The target is a bacterial GIY-YIG domain-containing protein.

Target sequence: MYYTYILKSVNYSKTYTGITNNLTRRLNQHNNGYQFYTRKYKPWVMIHSEILGNRIEARKREKYFKSCAGRKWIKKSFFPN

Starting minibinder sequence: QNKIIRMPASIKKLALKLIKARGDKKAFKKAYREYASAMIKFLKENGVSVDYTKDEFEEAAERQYEIIKSQ

This is the structural model for those sequences.
Amino acid sequence: MYYTYILKSVNYSKTYTGITNNLTRRLNQHNNGYQFYTRKYKPWVMIHSEILGNRIEARKREKYFKSCAGRKWIKKSFFPN
Amino acid sequence: QNKIIRMPASIKKLALKLIKARGDKKAFKKAYREYASAMIKFLKENGVSVDYTKDEFEEAAERQYEIIKSQ
């Protein structure tokens, strides 16, 4: 079982999109500074997640969220004016 | 027919409430408990194994707040 997830930095205007087979472990890794890109903006809170049947489907959702259309959807869905 | 199980909007609202509480330790810890409880229930209902105690949540909330305050 795979997940596509979106994190929001608590203190900064930053989001992060990824996939994993273990949501809680991955969030702990980001918040412990294990990942270079995300350590500067810790702590993170998960604002969205999707449960997918396999990694291929999760990757498709990840690609969408990282696209221009996906970033617009994130802004509209979670950070409306 | 939808193969995607999405985190419900109620949990999104709790996550945003938690972010907004970052300036007040007591409010942050309360919002953290509410968010974490709802997220764990959602994950368990969908077959995800989660094994955390209330004390572990309180320690995590405290640790996260100290990081926020230091920035």
């Amino acid at each position: 079982m795979y997940y596509t997830y979106i994190l929001k930095s608590v203190n900064y205007s930053k989001t992060y999109t990824g996939i994993t087979n273990n949501l809680t472990r991955r969030l702990n890794q980001h918040n412990n500074g294990y990942q270079f890109y995300t350590r500067k903006y810790k702590p993170w809170v998960m604002i969205h997640s999707e449960i997918l049947g396999n990694r291929i489907e999760a990757r498709k959702r990840e690609k969408y969220f990282k696209s221009c259309a996906g970033r617009k959807w994130i802004k509209k869905s979670f950070f409306p004016n | 027919q939808n193969k995607i199980i999405r985190m419900p909007a109620s949990i999104k609202k709790l996550a945003l409430k938690l972010i907004k509480a970052r300036g007040d330790k007591k409010a942050f810890k309360k919002a953290y408990r509410e968010y974490a409880s709802a997220m764990i229930k959602f994950l368990k209902e969908n077959g995800v194994s989660v094994d955390y105690t209330k004390d572990e949540f309180e320690e995590a909330a405290e640790r996260q707040y100290e990081i926020i305050k230091s920035q």

Every structure and binding effect described here was predicted by computation, and none was measured.

## Mutant 1: R6K

The binder loop change R6K left predicted affinity about the same. The arginine had rested against the target's H48 and formed a salt bridge with its E50. Lysine still touched E50 but lost both of those interactions, and it remained near the like-charged target R61. Binder K12 also lost its hydrogen bond to the backbone of target S77. Apparently the salt bridge added little, and the starting design remained the incumbent, the best so far.

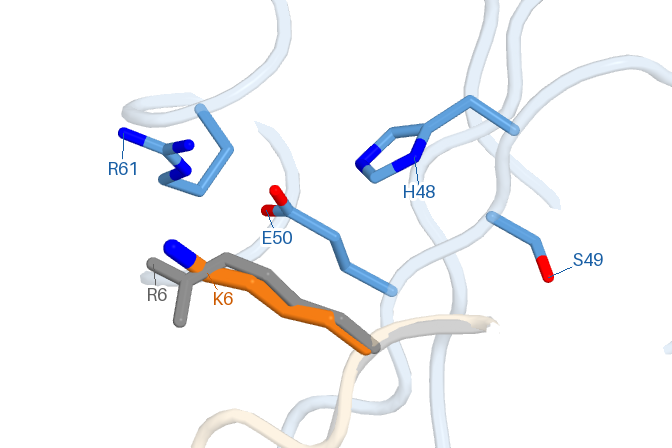
R6K, with the old side chain in gray, the new one in orange, and target H48, S49, E50 and R61 in blue. Dashes in these pictures mark polar contacts in a single prediction; the discussion ignores those that don't recur across predictions.

## Mutant 2: I67Q

With I67Q in its third helix, the binder was predicted to bind about as well as the incumbent. Isoleucine had lain against target K42 and P43. Glutamine kept P43, gave up K42 and hydrogen-bonded to the backbone of target N31, while binder K12 again lost its bond to target S77. Gains and losses may have cancelled, and the change was not kept.

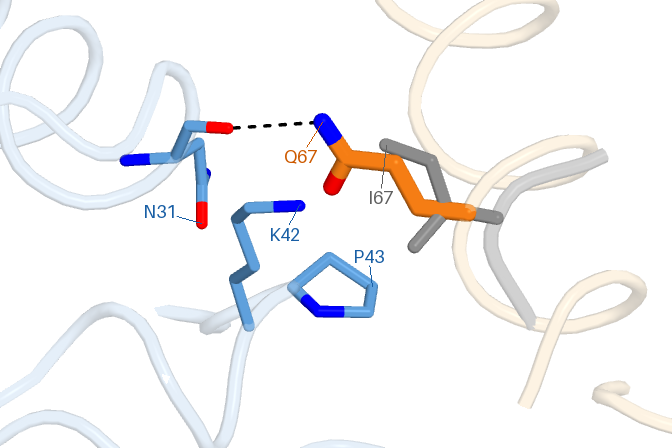
I67Q beside target N31, K42 and P43.

## Mutant 3: E62D

E62D, also in the third helix, made no real difference to predicted affinity. Neither glutamate nor the shorter aspartate made lasting contact with the target, so a swap that preserved the charge probably had little to disturb. The incumbent stayed.

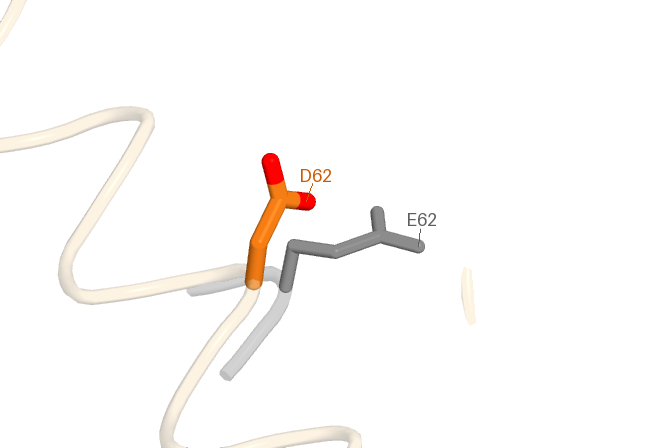
E62D, with no target residue near enough to be drawn.

## Mutant 4: A15V and I67V

Pairing A15V in the first helix with I67V in the third was expected to reduce affinity. Both valines kept the old partners: target I47 for position 15, and target K42 and P43 for position 67. Elsewhere, binder I19 lost touch with target V45 and binder M39 reached target M46. Extra bulk at 15 may have nudged the helix, or the shorter side chain at 67 may have packed less well, but the two effects could not be separated. Both changes were dropped.

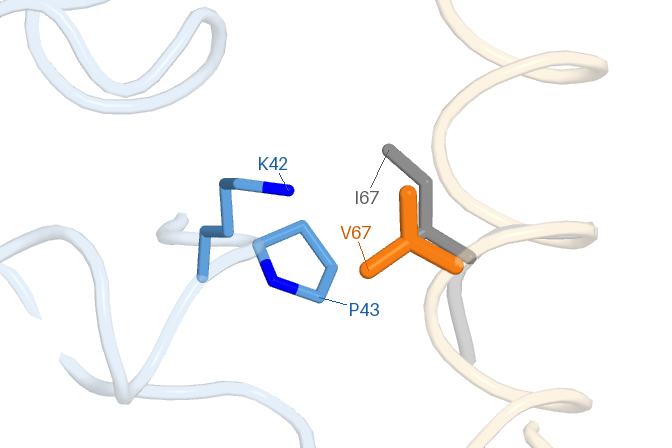
I67V beside target K42 and P43.

## Mutant 5: A15T

The A15T mutant was predicted to bind far worse than the incumbent and was discarded. It could not be placed reliably on the target, leaving no new contacts to inspect. Alanine had sat against the hydrophobic target I47, where threonine's branched shape and polar hydroxyl would plausibly be hard to accommodate.

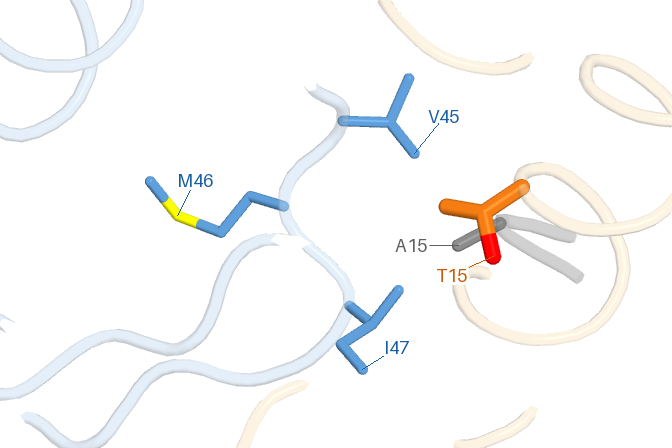
A15T with target V45, M46 and I47.

## Mutant 6: K12V

Predicted affinity was lower with K12V in the first helix. Lysine had touched target F78 and hydrogen-bonded to the backbone of target S77. Valine kept only the F78 contact, and binder M7 no longer packed against target S49. The S77 bond had vanished without penalty in earlier mutants, so the disturbed packing or valine's poor fit to helices seemed a likelier cause. The incumbent kept K12.

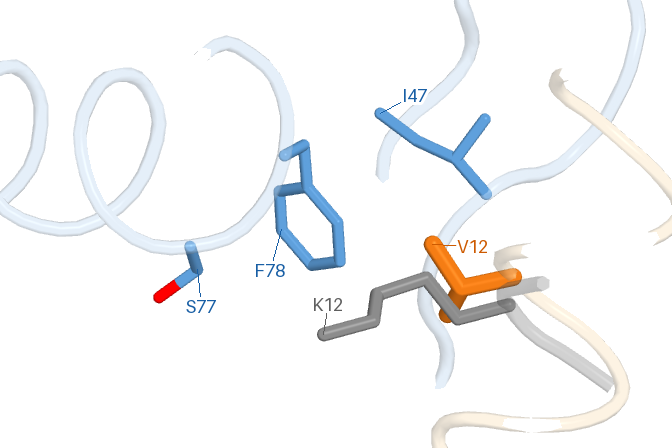
K12V with target I47, S77 and F78.

## Mutant 7: Y35V

Y35V, in the second helix, was expected to enhance affinity. Tyrosine had leaned on target V45 and hydrogen-bonded to the backbone of target M46, whereas valine only grazed V45. However, binder A15 now reached target V45 and binder M39 reached target M46, although binder V48 left target Y3. The large ring may have been holding its neighbours away from this hydrophobic surface. This mutant became the incumbent.

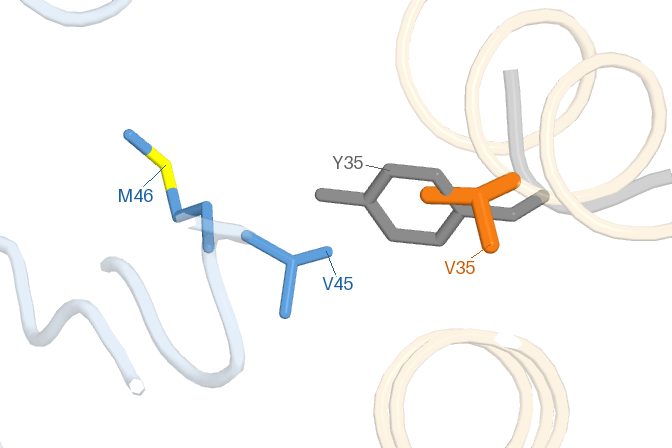
Y35V beside target V45 and M46.

## Mutant 8: I67E

Adding I67E gave a mutant that was predicted to bind better than the incumbent. Glutamate preserved isoleucine's packing against target K42 and P43 and added a salt bridge to K42. Binder V50 also met target T24. Glutamine, similar in shape but uncharged, had brought no gain here, which suggested that the negative charge mattered. I67E was carried forward alongside Y35V.

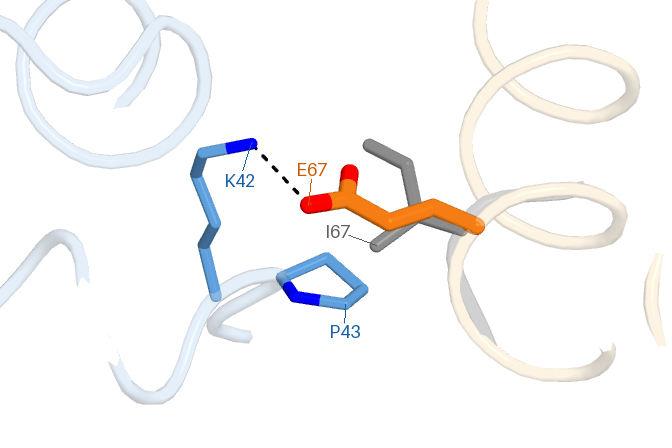
I67E beside target K42 and P43.

## Mutant 9: R6K

On the updated incumbent, R6K left predicted affinity essentially unchanged. As before, lysine stayed against target E50 and near target R61, without arginine's salt bridge to E50 or its contact with target H48. The change was not adopted.

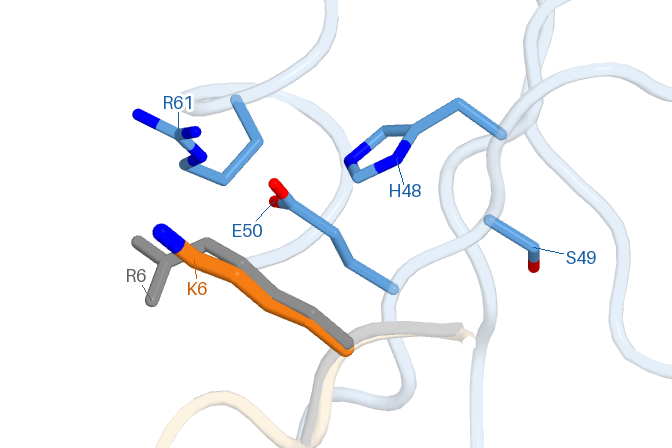
R6K with target H48, S49, E50 and R61.

## Mutant 10: R6K and M39F

Combining R6K with M39F in the second helix lowered predicted affinity. Lysine lost the same contacts as in the previous mutant. Phenylalanine kept methionine's contact with target M46 and extended to target L23, while binder V48 returned to target Y3. Since R6K alone had been neutral, suspicion fell on M39F. Neither change was kept.

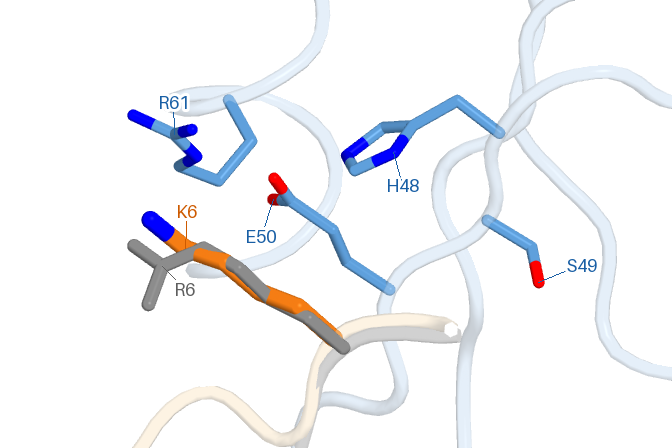
R6K in the double mutant, with target H48, S49, E50 and R61.

## Mutant 11: M39F

M39F alone was predicted to bind worse, supporting that reading. The ring again touched target L23 and M46. Binder V48 regained target Y3, and binder V50 lost target T24. These contacts did not clearly explain the decline, though a rigid ring may fit this space less comfortably than flexible methionine. The incumbent stood.

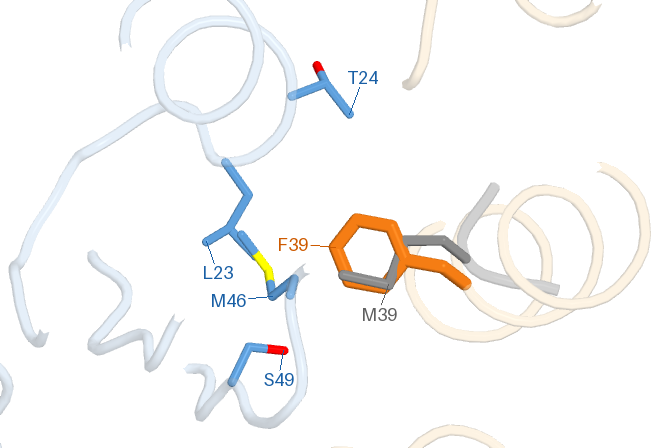
M39F with target L23, T24, M46 and S49.

## Mutant 12: V35Y

Restoring the original tyrosine through V35Y was expected to reduce affinity. Where valine had only brushed target V45, tyrosine recovered its packing there and its hydrogen bond to the target M46 backbone, and binder V48 regained target Y3. In exchange, binder R22 lost a hydrogen bond to target N11, and binder V50 and Q71 parted from target T24 and Y12, respectively. The ring again seemed to make its own contacts at the expense of the wider fit, so valine stayed.

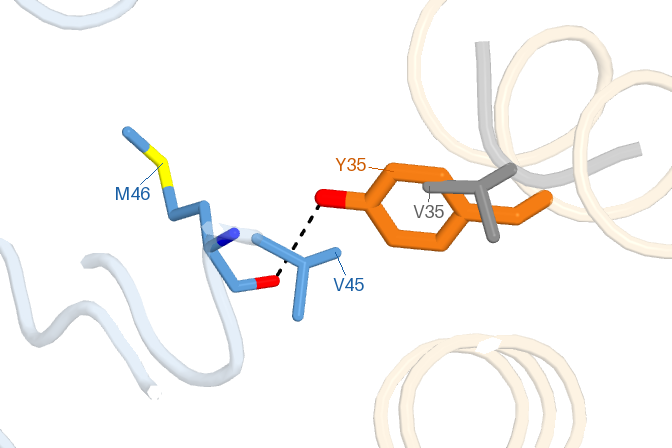
V35Y beside target V45 and M46.

## Mutant 13: R6K and K12S

With R6K and K12S together, predicted affinity was higher. Serine kept the contact with target F78 and hydrogen-bonded to the target backbone at I47 instead of S77. Binder L16 joined it against F78, binder V48 regained target Y3, and binder V50 lost target T24. At position 6, lysine again gave up target H48 and the salt bridge to target E50.

R6K alone had been neutral on this same incumbent, so K12S was the likelier source of the gain. A small polar side chain may have let the first helix settle closer while making a bond that valine could not. Both changes entered the incumbent.

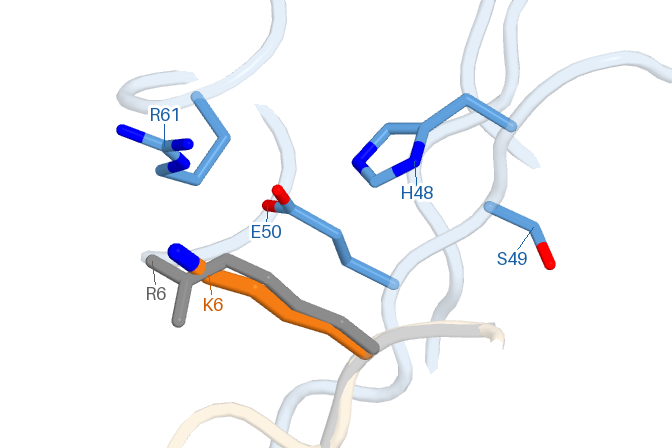
R6K near target H48, S49, E50 and R61.

## Mutant 14: F42V

F42V, in the second helix, was expected to reduce affinity sharply, and no dependable bound arrangement emerged. Phenylalanine had covered target I51, a strand residue also contacted by binder I5 and N46. Valine was probably too short to complete this largely hydrophobic cluster. The incumbent kept F42.

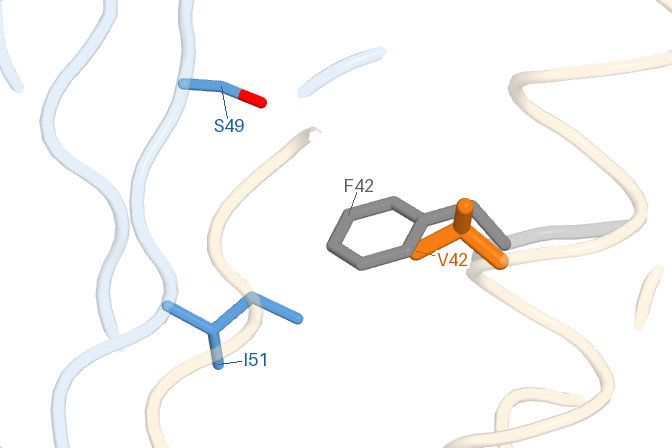
F42V laid onto the earlier design's pose, with target S49 and I51.

## Mutant 15: I4V and F28I

A mutant carrying I4V in the opening loop and F28I in the second helix was predicted to bind far worse, with its position on the target left uncertain. I4 had nestled against target E50, L52 and R61, while F28 had only skimmed target V10. Shortening I4 could have weakened an anchor, or replacing F28 could have unsettled the binder's own fold. Neither was tested alone, and both were discarded.

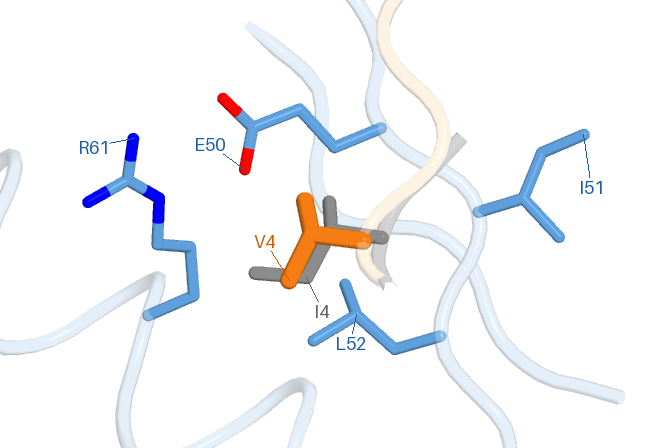
I4V with target E50, I51, L52 and R61.

## Mutant 16: K6Q and R22K

K6Q in the loop plus R22K in the first helix gave lower predicted affinity. Glutamine kept the contact with target E50, added a hydrogen bond to it, touched target H48 and removed the like charge near target R61. Lysine at 22 retained arginine's packing against target V10 and hydrogen-bonded to the V10 backbone and target N11. Binder I19 also reached V10. These apparently helpful contacts did not explain the result, and neither change could be singled out. The incumbent stayed.

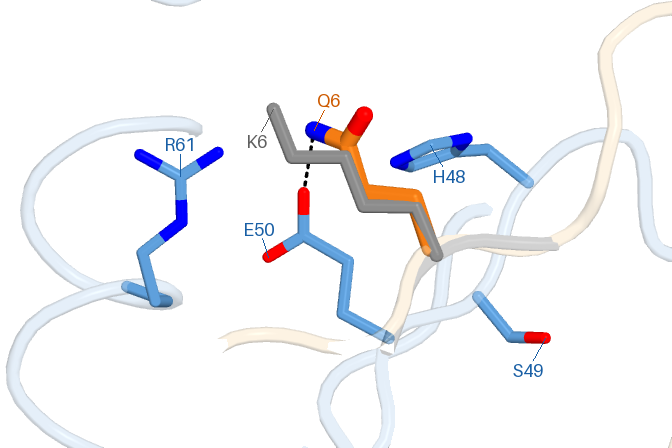
K6Q with target H48, S49, E50 and R61.

## Mutant 17: I68N

Predicted affinity was far lower with I68N in the third helix, and the mutant had no trustworthy placement on the target. Isoleucine had lain against target V10 and P43, with a backbone hydrogen bond to target N11. Polar asparagine was presumably a poor partner for those nonpolar side chains. The change was rejected.

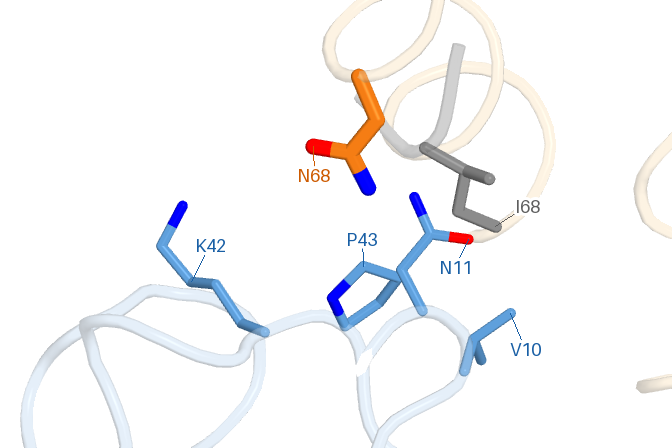
I68N laid onto the earlier design's pose, with target V10, N11, K42 and P43.

## Mutant 18: K6E

The charge reversal K6E was predicted to bind about as well as the incumbent. Glutamate still touched target E50 and picked up target H48, but it exchanged a like-charge pairing with target R61 for one with E50. With opposite target charges so close together, neither sign seemed to have an advantage. K6 stayed.

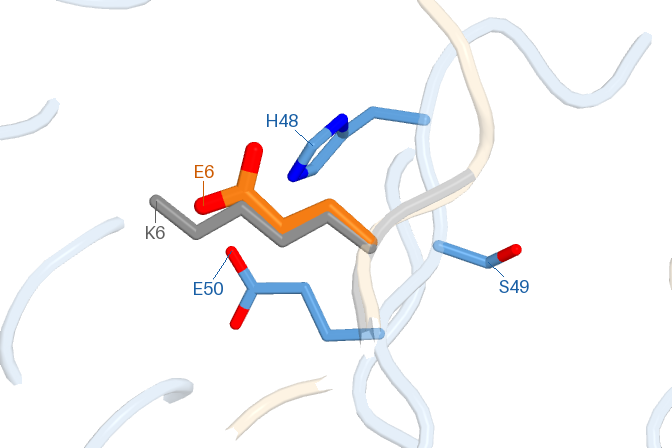
K6E with target H48, S49 and E50.

## The final design

The best design overall was mutant 13, which carried R6K, K12S, Y35V and I67E. It was predicted to bind far better than the starting design, and its interface was modelled with confidence.

Final sequence: QNKIIKMPASISKLALKLIKARGDKKAFKKAYREVASAMIKFLKENGVSVDYTKDEFEEAAERQYEEIKSQ

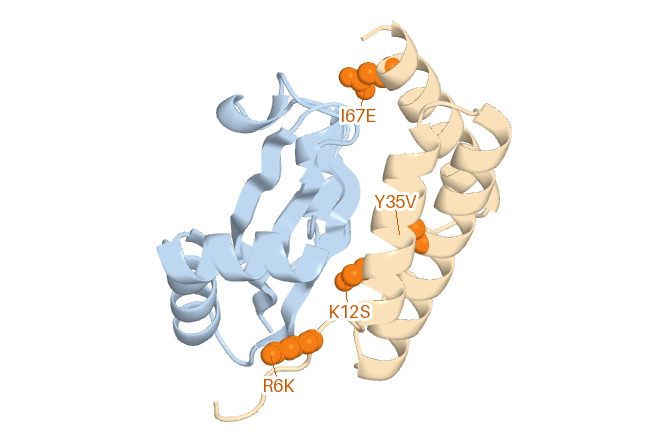
The final complex, with the target in pale blue, the binder in pale orange and the side chains that differ from the start as orange spheres.

## What this target wants from a binder

The predictions favored a binder that paired with a target strand and covered the hydrophobic surface beside it. Binder I5 and M7 made backbone hydrogen bonds to target I51 and S49, with binder I4 packed alongside. Three positions appeared especially demanding: a large hydrophobic residue at 42 over target I51, a small alanine at 15 against target I47, and a nonpolar residue at 68 against target V10 and P43.

Predicted affinity was higher with a small hydrogen-bonding residue at binder position 12, a compact valine at 35, and an acidic residue at 67 facing target K42. Binder position 6 accepted either charge, and position 62 tolerated a shorter acid.

The predictions argued against the aromatic rings tried at 35 and 39, valine at 12, threonine at 15, a shortened side chain at 42 and a polar one at 68. Extra contacts alone were a poor guide, and the favored side chains seemed to be those that also let their neighbours sit well against the target.